Scientist: The surface this antibody Fv covers is a stretch of strands and adjoining loops, with acidic, basic and aromatic side chains. It belongs to a Hyphomicrobium protein containing an alkaline proteinase inhibitor/outer membrane lipoprotein Omp19 domain.

The target is: MTTSTITVRHIRPLVFAIVASSLFGATALHAEEPPFVGTWSLDPAQCTVGQENREAPLILAKDRYDQHESHCVFKSVQQVESDWNIAATCTTEGDELDYAFSLTVSGDTLTFTDSGGARDFLRCK

The starting binder is: VH: QVQLVQSGAEVKKPGASVKVSCKASGYTLTGQAIHWVRQAPGQGLEWMGYIARKSGYTKYNEKFKGKATMTSDTSASTAYMELSSLRSDDTAVYYCARKASVVLKGFFYWGQGTTVTVSS VL: DIVMTQSPSTLSASVGDRVTITCKASQSVYLLLAWYQQKPGKAPKLLISDASTLQSGVPSRFSGSGSGTEFTLTISSLQPDDFATYFCQQYGSDPETFGQGTKLEIK

Backbone model:
Amino acid sequence: MTTSTITVRHIRPLVFAIVASSLFGATALHAEEPPFVGTWSLDPAQCTVGQENREAPLILAKDRYDQHESHCVFKSVQQVESDWNIAATCTTEGDELDYAFSLTVSGDTLTFTDSGGARDFLRCK
Amino acid sequence: QVQLVQSGAEVKKPGASVKVSCKASGYTLTGQAIHWVRQAPGQGLEWMGYIARKSGYTKYNEKFKGKATMTSDTSASTAYMELSSLRSDDTAVYYCARKASVVLKGFFYWGQGTTVTVSS
Amino acid sequence: DIVMTQSPSTLSASVGDRVTITCKASQSVYLLLAWYQQKPGKAPKLLISDASTLQSGVPSRFSGSGSGTEFTLTISSLQPDDFATYFCQQYGSDPETFGQGTKLEIK
């Protein structure tokens, strides 16, 4: 009812189950966790910095973003090939605003792209 | 496309006050804060603080507390900075600026600057 | 306050030269540093954010590097449009602070 819409682009039959499907068993339908979920930083040394600090890591969940005083709730999440296009409502610097960006994950690198440009983050741990 | 347009140059005497405006224009008025940065003649840039345009929340560089007062008028898409009890060392160009995005924290958007001259 | 110290204060160079400008922070700012170009009578123009991320529309001859307390802006092949004053800025700690500037002049 609330907050953000996450578009599930495909069904992952066996991410956490190594169970051979029975011939007549129901296949459990699991929403794939987006690859961008996790903690990400500009520098590995920043991965343990507390959120009260400007250098704190970027914390991404399937439906939200938190970094220091910036907090976003995703209104829509759409996958196009390897890109995840997100529209969010954010609070930052004391105000609420709409914000659109794209996320691309390649290995341990997250590329965050918006109207101002692109930048890379490294996966924490 | 976002533009920041500032009010014109001001010449003031010591002890007076001045109010500089910064109007945001373009297709989208974002809610990101308007920052104020000054540049005294022959000197570098100094961050003065910011105002959240919708809520009115402010954060000041301690150096400018009591000197600068930042306000906003959401209906006019305009931020203001008032300087009180002007002295000759308040002579500077005053810029409004906005960060590039929520994630990209450099100042990408700048007003054209407002020159304030304080002289006897 | 974190003091940002640029060197050199003034740099004379010719078109085609490779130039390097250094910015040193009095405390670690991690990667939270930007570079700006400013021409007389104009507002600063953002070149680089987060130490090395080139702003869209900025020529690729500009690059930034460094972390912690020491940062470098490099122009690989100087063009006539590049003669200006350059500032670094840290945004890792309140108050945000700028370097004093490096004036790049034609030789």
């Amino acid at each position: 009812m609330t907050t953000s819409t996450i578009t599930v682009r495909h069904i992952r039959p066996l991410v956490f189950a190594i169970v051979a499907s029975s011939l007549f068993g129901a296949t459990a339908l699991h929403a794939e966790e987006p690859p961008f979920v996790g903690t990400w930083s500009l520098d590995p040394a920043q991965c343990t910095v507390g959120q009260e600090n400007r250098e704190a890591p970027l914390i991404l969940a399937k439906d939200r973003y938190d970094q220091h005083e910036s907090h976003c709730v995703f209104k829509s999440v759409q996958q196009v090939e390897s890109d995840w296009n997100i529209a969010a409502t954010c609070t930052t610097e004391g105000d609420e605003l709409d914000y659109a960006f794209s996320l691309t994950v390649s290995g341990d690198t997250l590329t965050f792209t918006d109207s101002g440009g692109a930048r890379d983050f490294l996966r924490c741990k | 496309q976002v533009q920041l347009v500032q009010s014109g140059a001001e010449v003031k005497k010591p002890g007076a006050s001045v109010k500089v405006s910064c109007k945001a224009s373009g297709y989208t008025l974002t809610g990101q804060a308007i920052h104020w940065v000054r540049q005294a003649p022959g000197q570098g840039l100094e961050w003065m603080g910011y105002i959240a345009r919708k809520s009115g929340y402010t954060k000041y560089n301690e150096k400018f507390k009591g000197k600068a007062t930042m306000t906003s008028d959401t209906s006019a898409s305009t931020a203001y900075m008032e300087l009180s009890s002007l002295r000759s060392d308040d002579t500077a160009v005053y810029y409004c600026a906005r960060k590039a995005s929520v994630v990209l924290k450099g100042f990408f958007y700048w007003g054209q600057g407002t020159t304030v001259t304080v002289s006897s | 306050d974190i003091v940002m110290t640029q060197s050199p204060s003034t740099l004379s160079a010719s078109v085609g030269d490779r130039v390097t400008i250094t910015c040193k922070a009095s405390q670690s700012v991690y990667l939270l540093l930007a570079w700006y170009q400013q021409k007389p009578g104009k507002a600063p123009k953002l070149l680089i954010s987060d130490a090395s991320t080139l702003q869209s529309g900025v020529p690729s001859r500009f690059s930034g590097s460094g972390s912690g307390t020491e940062f470098t802006l490099t122009i690989s092949s100087l063009q006539p449009d590049d003669f200006a004053t350059y500032f670094c800025q840290q945004y890792g700690s309140d108050p945000e602070t700028f370097g004093q500037g490096t004036k790049l002049e034609i030789k």

Colleague: Every structure and binding outcome here is a computational prediction, not an assay result. Binder residues carry H: or L: for the heavy or light chain, target residues have no prefix, and numbering runs sequentially along each chain.

Scientist: H:L29, in CDR-H1, has no steady target contact. Assume L to Y at position H:29 is introduced. Is binding predicted to drop?

Colleague: No, it's predicted to stay level. Tyrosine lies against Y99, D114 and S115 and hydrogen-bonds to S115, without evident benefit. The start remains the incumbent, our best so far.

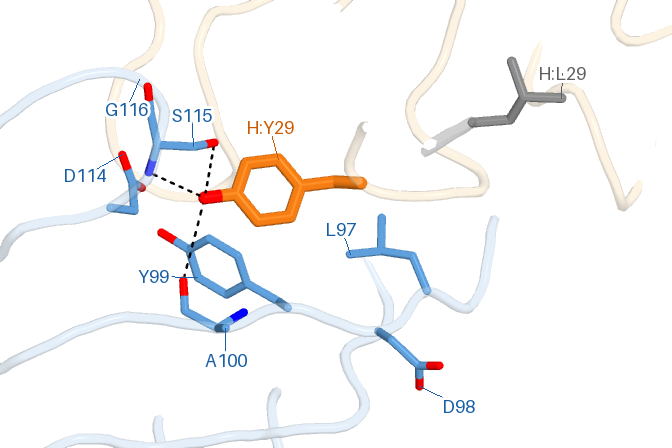
L to Y at position H:29 near Y99, D114 and S115, with the old binder overlaid on the new pose (old side chain gray, new orange, target blue). Throughout, dashed lines are the polar contacts of just the one model drawn; the description keeps to bonds found in a majority of the models.

Scientist: H:Q32 touches L97, while H:S101 touches Y99 and hydrogen-bonds to D114. Would a candidate with Q to V at position H:32 and S to N at position H:101 bind weaker or stronger?

Colleague: Weaker, the prediction says. Both keep their partners, but contacts with D95, Y65 and R54 disappear elsewhere. Neither substitution can be blamed alone.

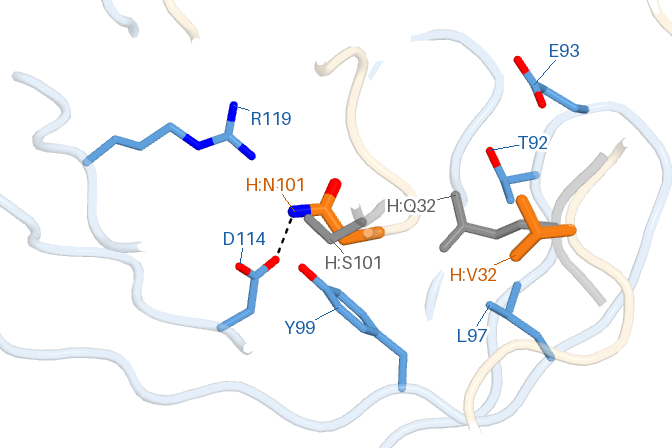
Q to V at position H:32 and S to N at position H:101, with L97, Y99 and D114.

Scientist: So if I introduce only Q to L at position H:32, beside L97, does binding go down?

Colleague: No, predicted binding goes up, making this the incumbent. Leucine only grazes T92, E93 and L97, and H:V103 loses contact with R119 and F121, so the contacts don't explain the gain.

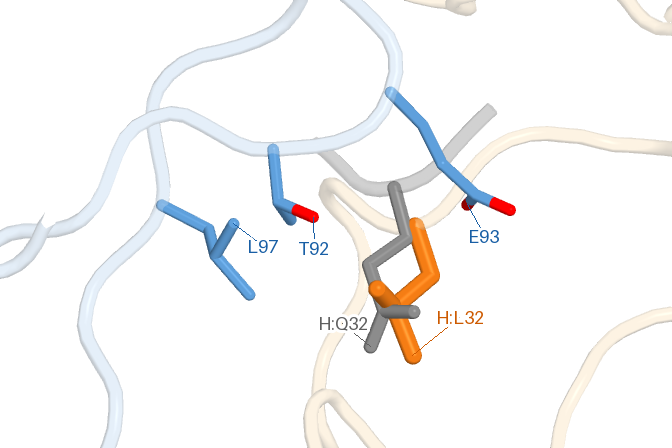
Q to L at position H:32, with T92, E93 and L97.

Scientist: In this incumbent, H:L29 rests against Y99. I'd welcome your opinion on whether L to Y at position H:29 now pushes affinity up or down.

Colleague: Neither direction, as modelled. Tyrosine meets L97 and Y99 and again hydrogen-bonds to S115, perhaps merely replacing bonds to water. Leucine stays.

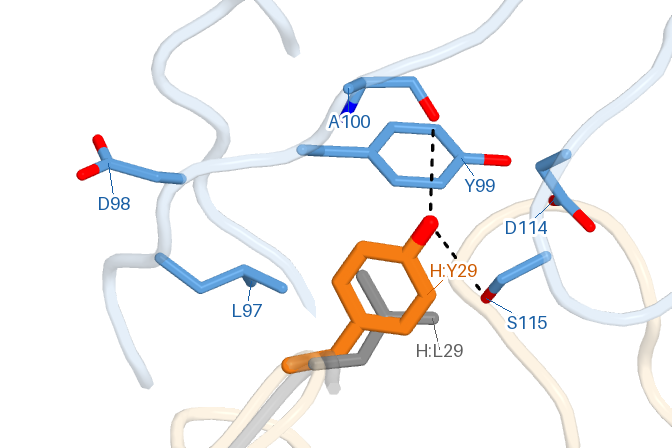
L to Y at position H:29, with L97, Y99 and S115.

Scientist: H:A52, in CDR-H2, sits against G94 and D95. Is a candidate with A to Y at position H:52 going to bind worse?

Colleague: Yes, far worse in the prediction. Tyrosine reaches T92, E93 and D95, but H:R53 loses its backbone hydrogen bond to D95. The ring probably crowds a closely fitted loop.

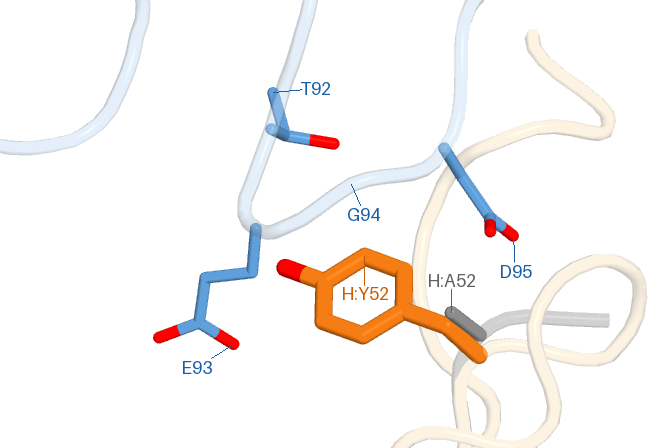
A to Y at position H:52, with T92 through D95.

Scientist: H:A33 touches E93 and hydrogen-bonds to it through the backbone, and H:Y57 touches G94. Would you expect A to V at position H:33 with Y to W at position H:57 to loosen the hold?

Colleague: Yes, the predicted hold loosens. Valine touches E93 without that hydrogen bond, and tryptophan only brushes E93. Added bulk at either position may be responsible.

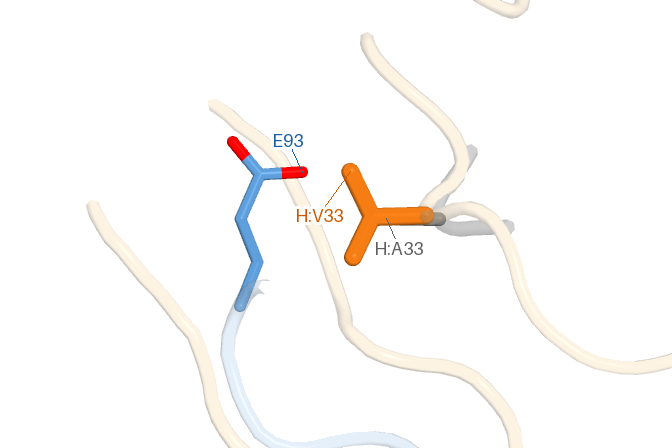
A to V at position H:33, with E93.

Scientist: H:V102, in CDR-H3, leans on Y99. Assume V to G at position H:102 is introduced. Is binding predicted to drop?

Colleague: Yes, it's predicted to drop sharply. Glycine gains a backbone hydrogen bond to D114 but gives up Y99. Lost nonpolar packing and a floppier loop are plausible causes.

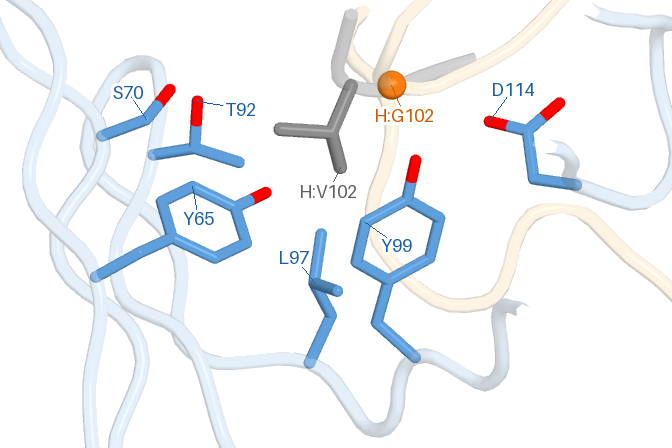
V to G at position H:102, with Y99 and D114.

Scientist: At that same contact with Y99, would V to Y at position H:102 bind weaker than the incumbent, or stronger?

Colleague: Much weaker, by the prediction. Tyrosine reaches C72, C90, T92, L97 and Y99, but other binder residues lose contacts with Y65, G94 and D95. Taken with glycine, this suggests a space suited to roughly valine's size.

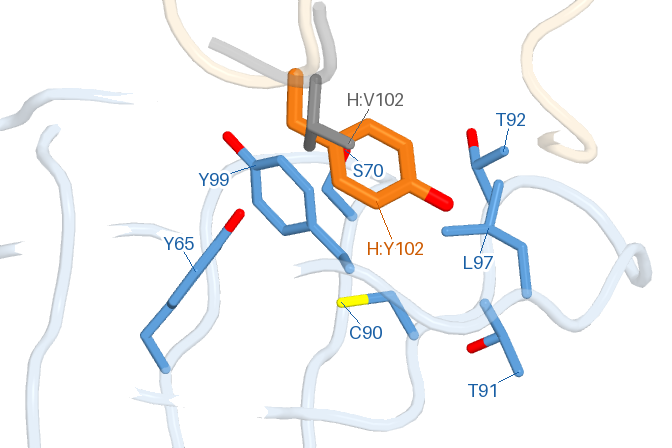
V to Y at position H:102, with C90, T92, L97 and Y99.

Scientist: H:A33 holds E93, and H:S55 hydrogen-bonds to D95 and the G94 backbone. If I introduce A to R at position H:33 and S to N at position H:55, does binding go down?

Colleague: Yes, computed binding drops. Arginine forms salt bridges with E69 and E93, but the pose shifts, asparagine lacks the G94 bond, and H:A52 leaves G94 and D95. Together they seem to disturb the fit around this loop.

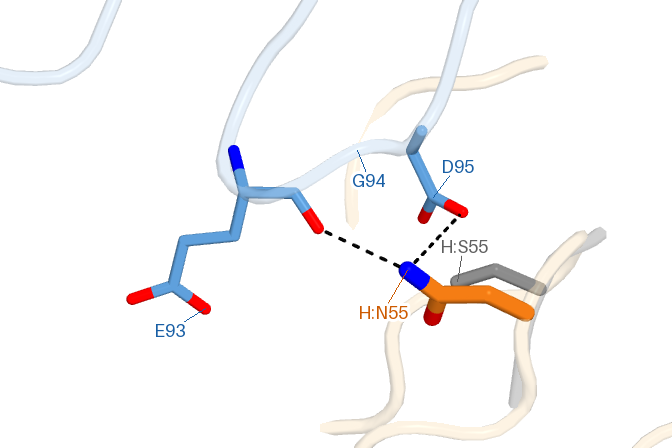
S to N at position H:55, with E93, G94 and D95.

Scientist: H:G106, in CDR-H3, makes no lasting target contact. In your opinion, does G to W at position H:106 push affinity up or down?

Colleague: Up, as predicted here, and this becomes the incumbent. Tryptophan lies against R119, while H:V102 gains T92 and L97 and H:V103 gains Y99. An aromatic ring suits arginine's flat, charged end, and replacing glycine may also steady the loop.

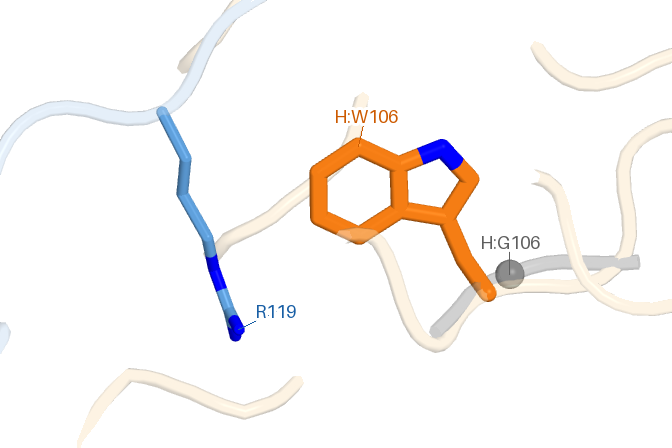
G to W at position H:106, with R119.

Scientist: H:A33 still has its packing and backbone bond with E93. Is a candidate with A to K at position H:33 going to bind worse?

Colleague: Yes, it's predicted to be far worse. Lysine forms salt bridges with E69 and E93, but both the backbone bond and the H:H35 hydrogen bond to E93 vanish. Every larger residue tried here loses that backbone bond, so fit seems to outweigh charge.

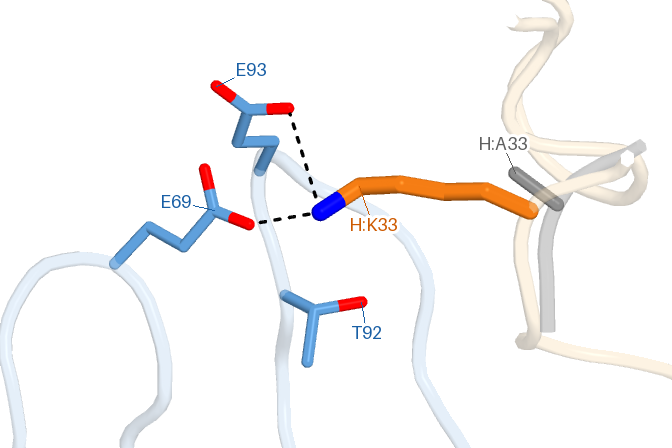
A to K at position H:33, with E69 and E93.

Scientist: H:L104 lies across D114, G116, G117 and R119. Would you expect L to E at position H:104 to loosen the hold?

Colleague: No, the modelled hold is about unchanged, and leucine stays. Glutamate keeps G116 but brings a like charge near D114. The contacts don't explain why that is tolerated.

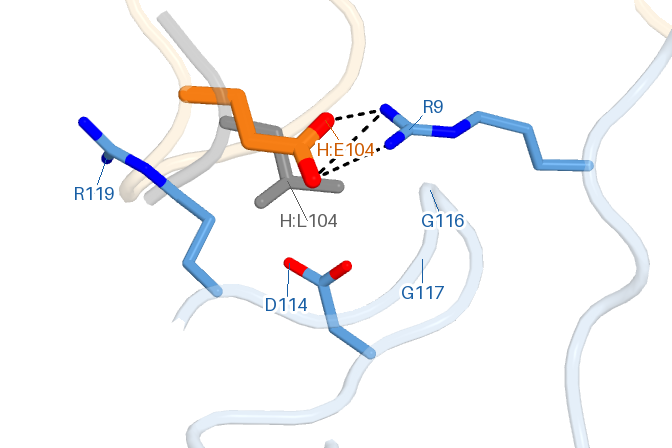
L to E at position H:104 near D114, G116 and R119, with the old binder overlaid on the new pose.

Scientist: H:K54 touches D95, bonds to it through the backbone, and hydrogen-bonds to the E96 backbone. Assume K to N at position H:54 is introduced. Is binding predicted to drop?

Colleague: No, it's predicted to stay level, so the incumbent stands. Asparagine loses E96 but keeps both D95 interactions, which suggests the backbone matters more here than the charge.

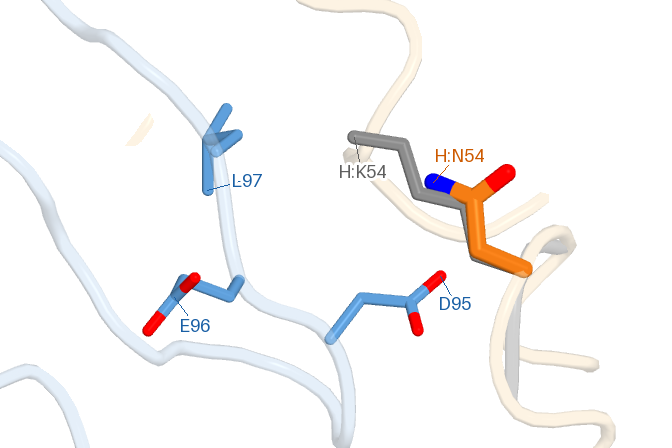
K to N at position H:54, with D95 and E96.

Scientist: H:S101 hydrogen-bonds to D114. Would a candidate with S to R at position H:101 bind weaker or stronger?

Colleague: Far weaker, according to the prediction. Arginine makes a salt bridge with D114, yet H:L29 leaves L97 and Y99, and H:A33 loses its bond to E93. Making room for the long side chain probably unsettles CDR-H1.

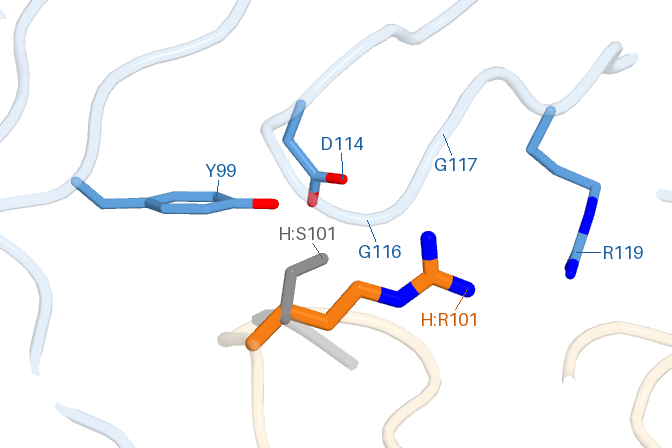
S to R at position H:101, with Y99, D114 and R119.

Scientist: H:L104 still covers D114, G116, G117 and R119, and H:K105 hydrogen-bonds to Q67 and S70. If I introduce L to F at position H:104 and K to P at position H:105, does binding go down?

Colleague: No, predicted binding goes up, and both enter the incumbent. Phenylalanine covers D114, G117, A118 and R119, proline touches R119, and H:S101 gains a hydrogen bond to Y99. The flat ring may suit this strand and proline may stiffen the loop, but their contributions can't be separated.

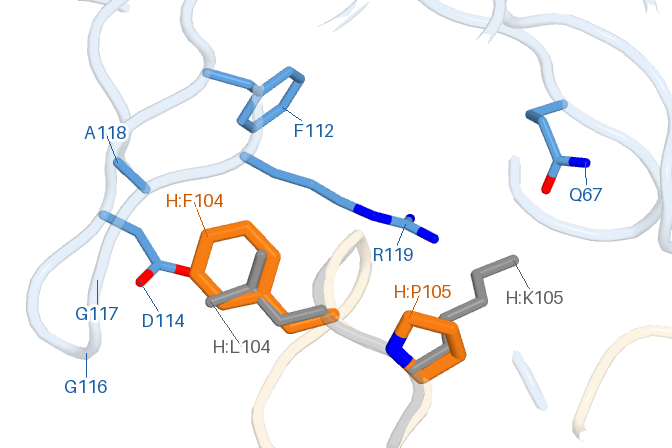
L to F at position H:104 and K to P at position H:105, with Q67, D114, A118 and R119.

Scientist: H:S101 now bonds to Y99 and D114, and H:F104 covers that patch around G117. What's your view on S to G at position H:101 with F to R at position H:104: affinity up or down?

Colleague: Neither direction in the prediction, so neither is kept. Glycine scarcely reaches D114, while arginine forms a salt bridge with it and touches G116 and G117. Gains and losses may cancel.

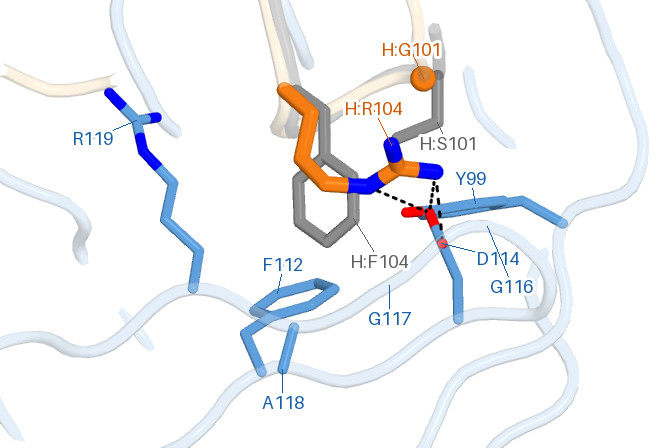
S to G at position H:101 and F to R at position H:104, with Y99, D114 and G117.

Scientist: H:A52 meets G94 and D95. H:V103 sits among Y65, Y99, F112 and F121, with a backbone bond to R119. Is a candidate with A to S at position H:52 and V to M at position H:103 going to bind worse?

Colleague: No, it's predicted to bind about equally, and the incumbent stays. Serine hydrogen-bonds to the E93 backbone. Methionine keeps valine's partners, adding L58 and a backbone bond to Y99. The pair probably passes because one stays small and the other hydrophobic.

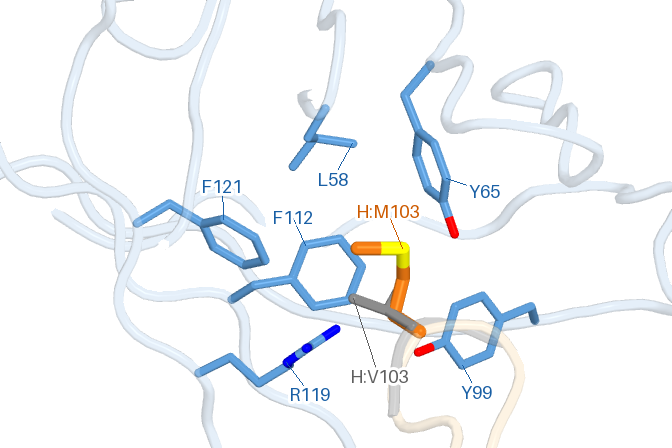
V to M at position H:103, with L58, Y65, Y99, F112 and F121.

Scientist: Which candidate ranks best overall?

Colleague: The one with Q to L at position H:32, L to F at position H:104, K to P at position H:105 and G to W at position H:106. It's predicted to bind far better than the start, with a confidently modelled interface.

Its sequence is: VH: QVQLVQSGAEVKKPGASVKVSCKASGYTLTGLAIHWVRQAPGQGLEWMGYIARKSGYTKYNEKFKGKATMTSDTSASTAYMELSSLRSDDTAVYYCARKASVVFPWFFYWGQGTTVTVSS VL: DIVMTQSPSTLSASVGDRVTITCKASQSVYLLLAWYQQKPGKAPKLLISDASTLQSGVPSRFSGSGSGTEFTLTISSLQPDDFATYFCQQYGSDPETFGQGTKLEIK

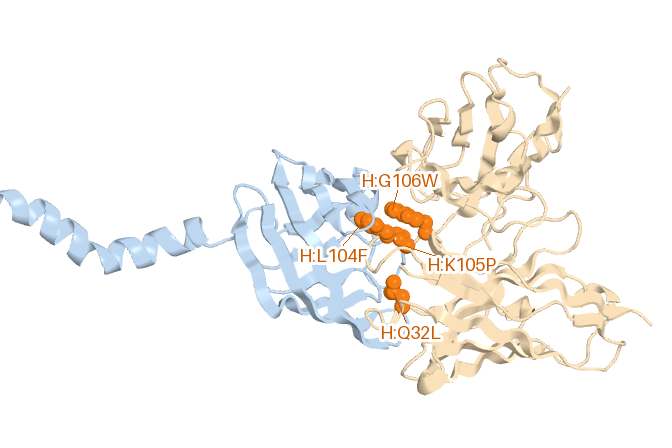
The final complex, target pale blue and binder pale orange, with side chains that differ from the start as orange spheres.

Scientist: What does this target want from a binder?

Colleague: Around E93 to D95, the predictions favor small residues at H:33 and H:52, alongside hydrogen bonds from H:H35, H:S55 and the CDR-H2 backbone. They prefer leucine to glutamine at H:32, beside L97.

In CDR-H3 they favor a small residue at H:101, valine at H:102, and a hydrophobic H:103 among the target's aromatics. Around R119 they favor tryptophan at H:106 and the pairing of H:F104 with H:P105, though H:104 seems tolerant. The light chain, never varied here, supplies salt bridges from L:D50 to R119 and from L:D94 and L:E96 to R54.

They disfavor bulk at H:33, H:52 and H:101, even where it brings a salt bridge, and either glycine or tyrosine at H:102. On this modelled surface, a new contact seldom makes up for disturbing the ones around it.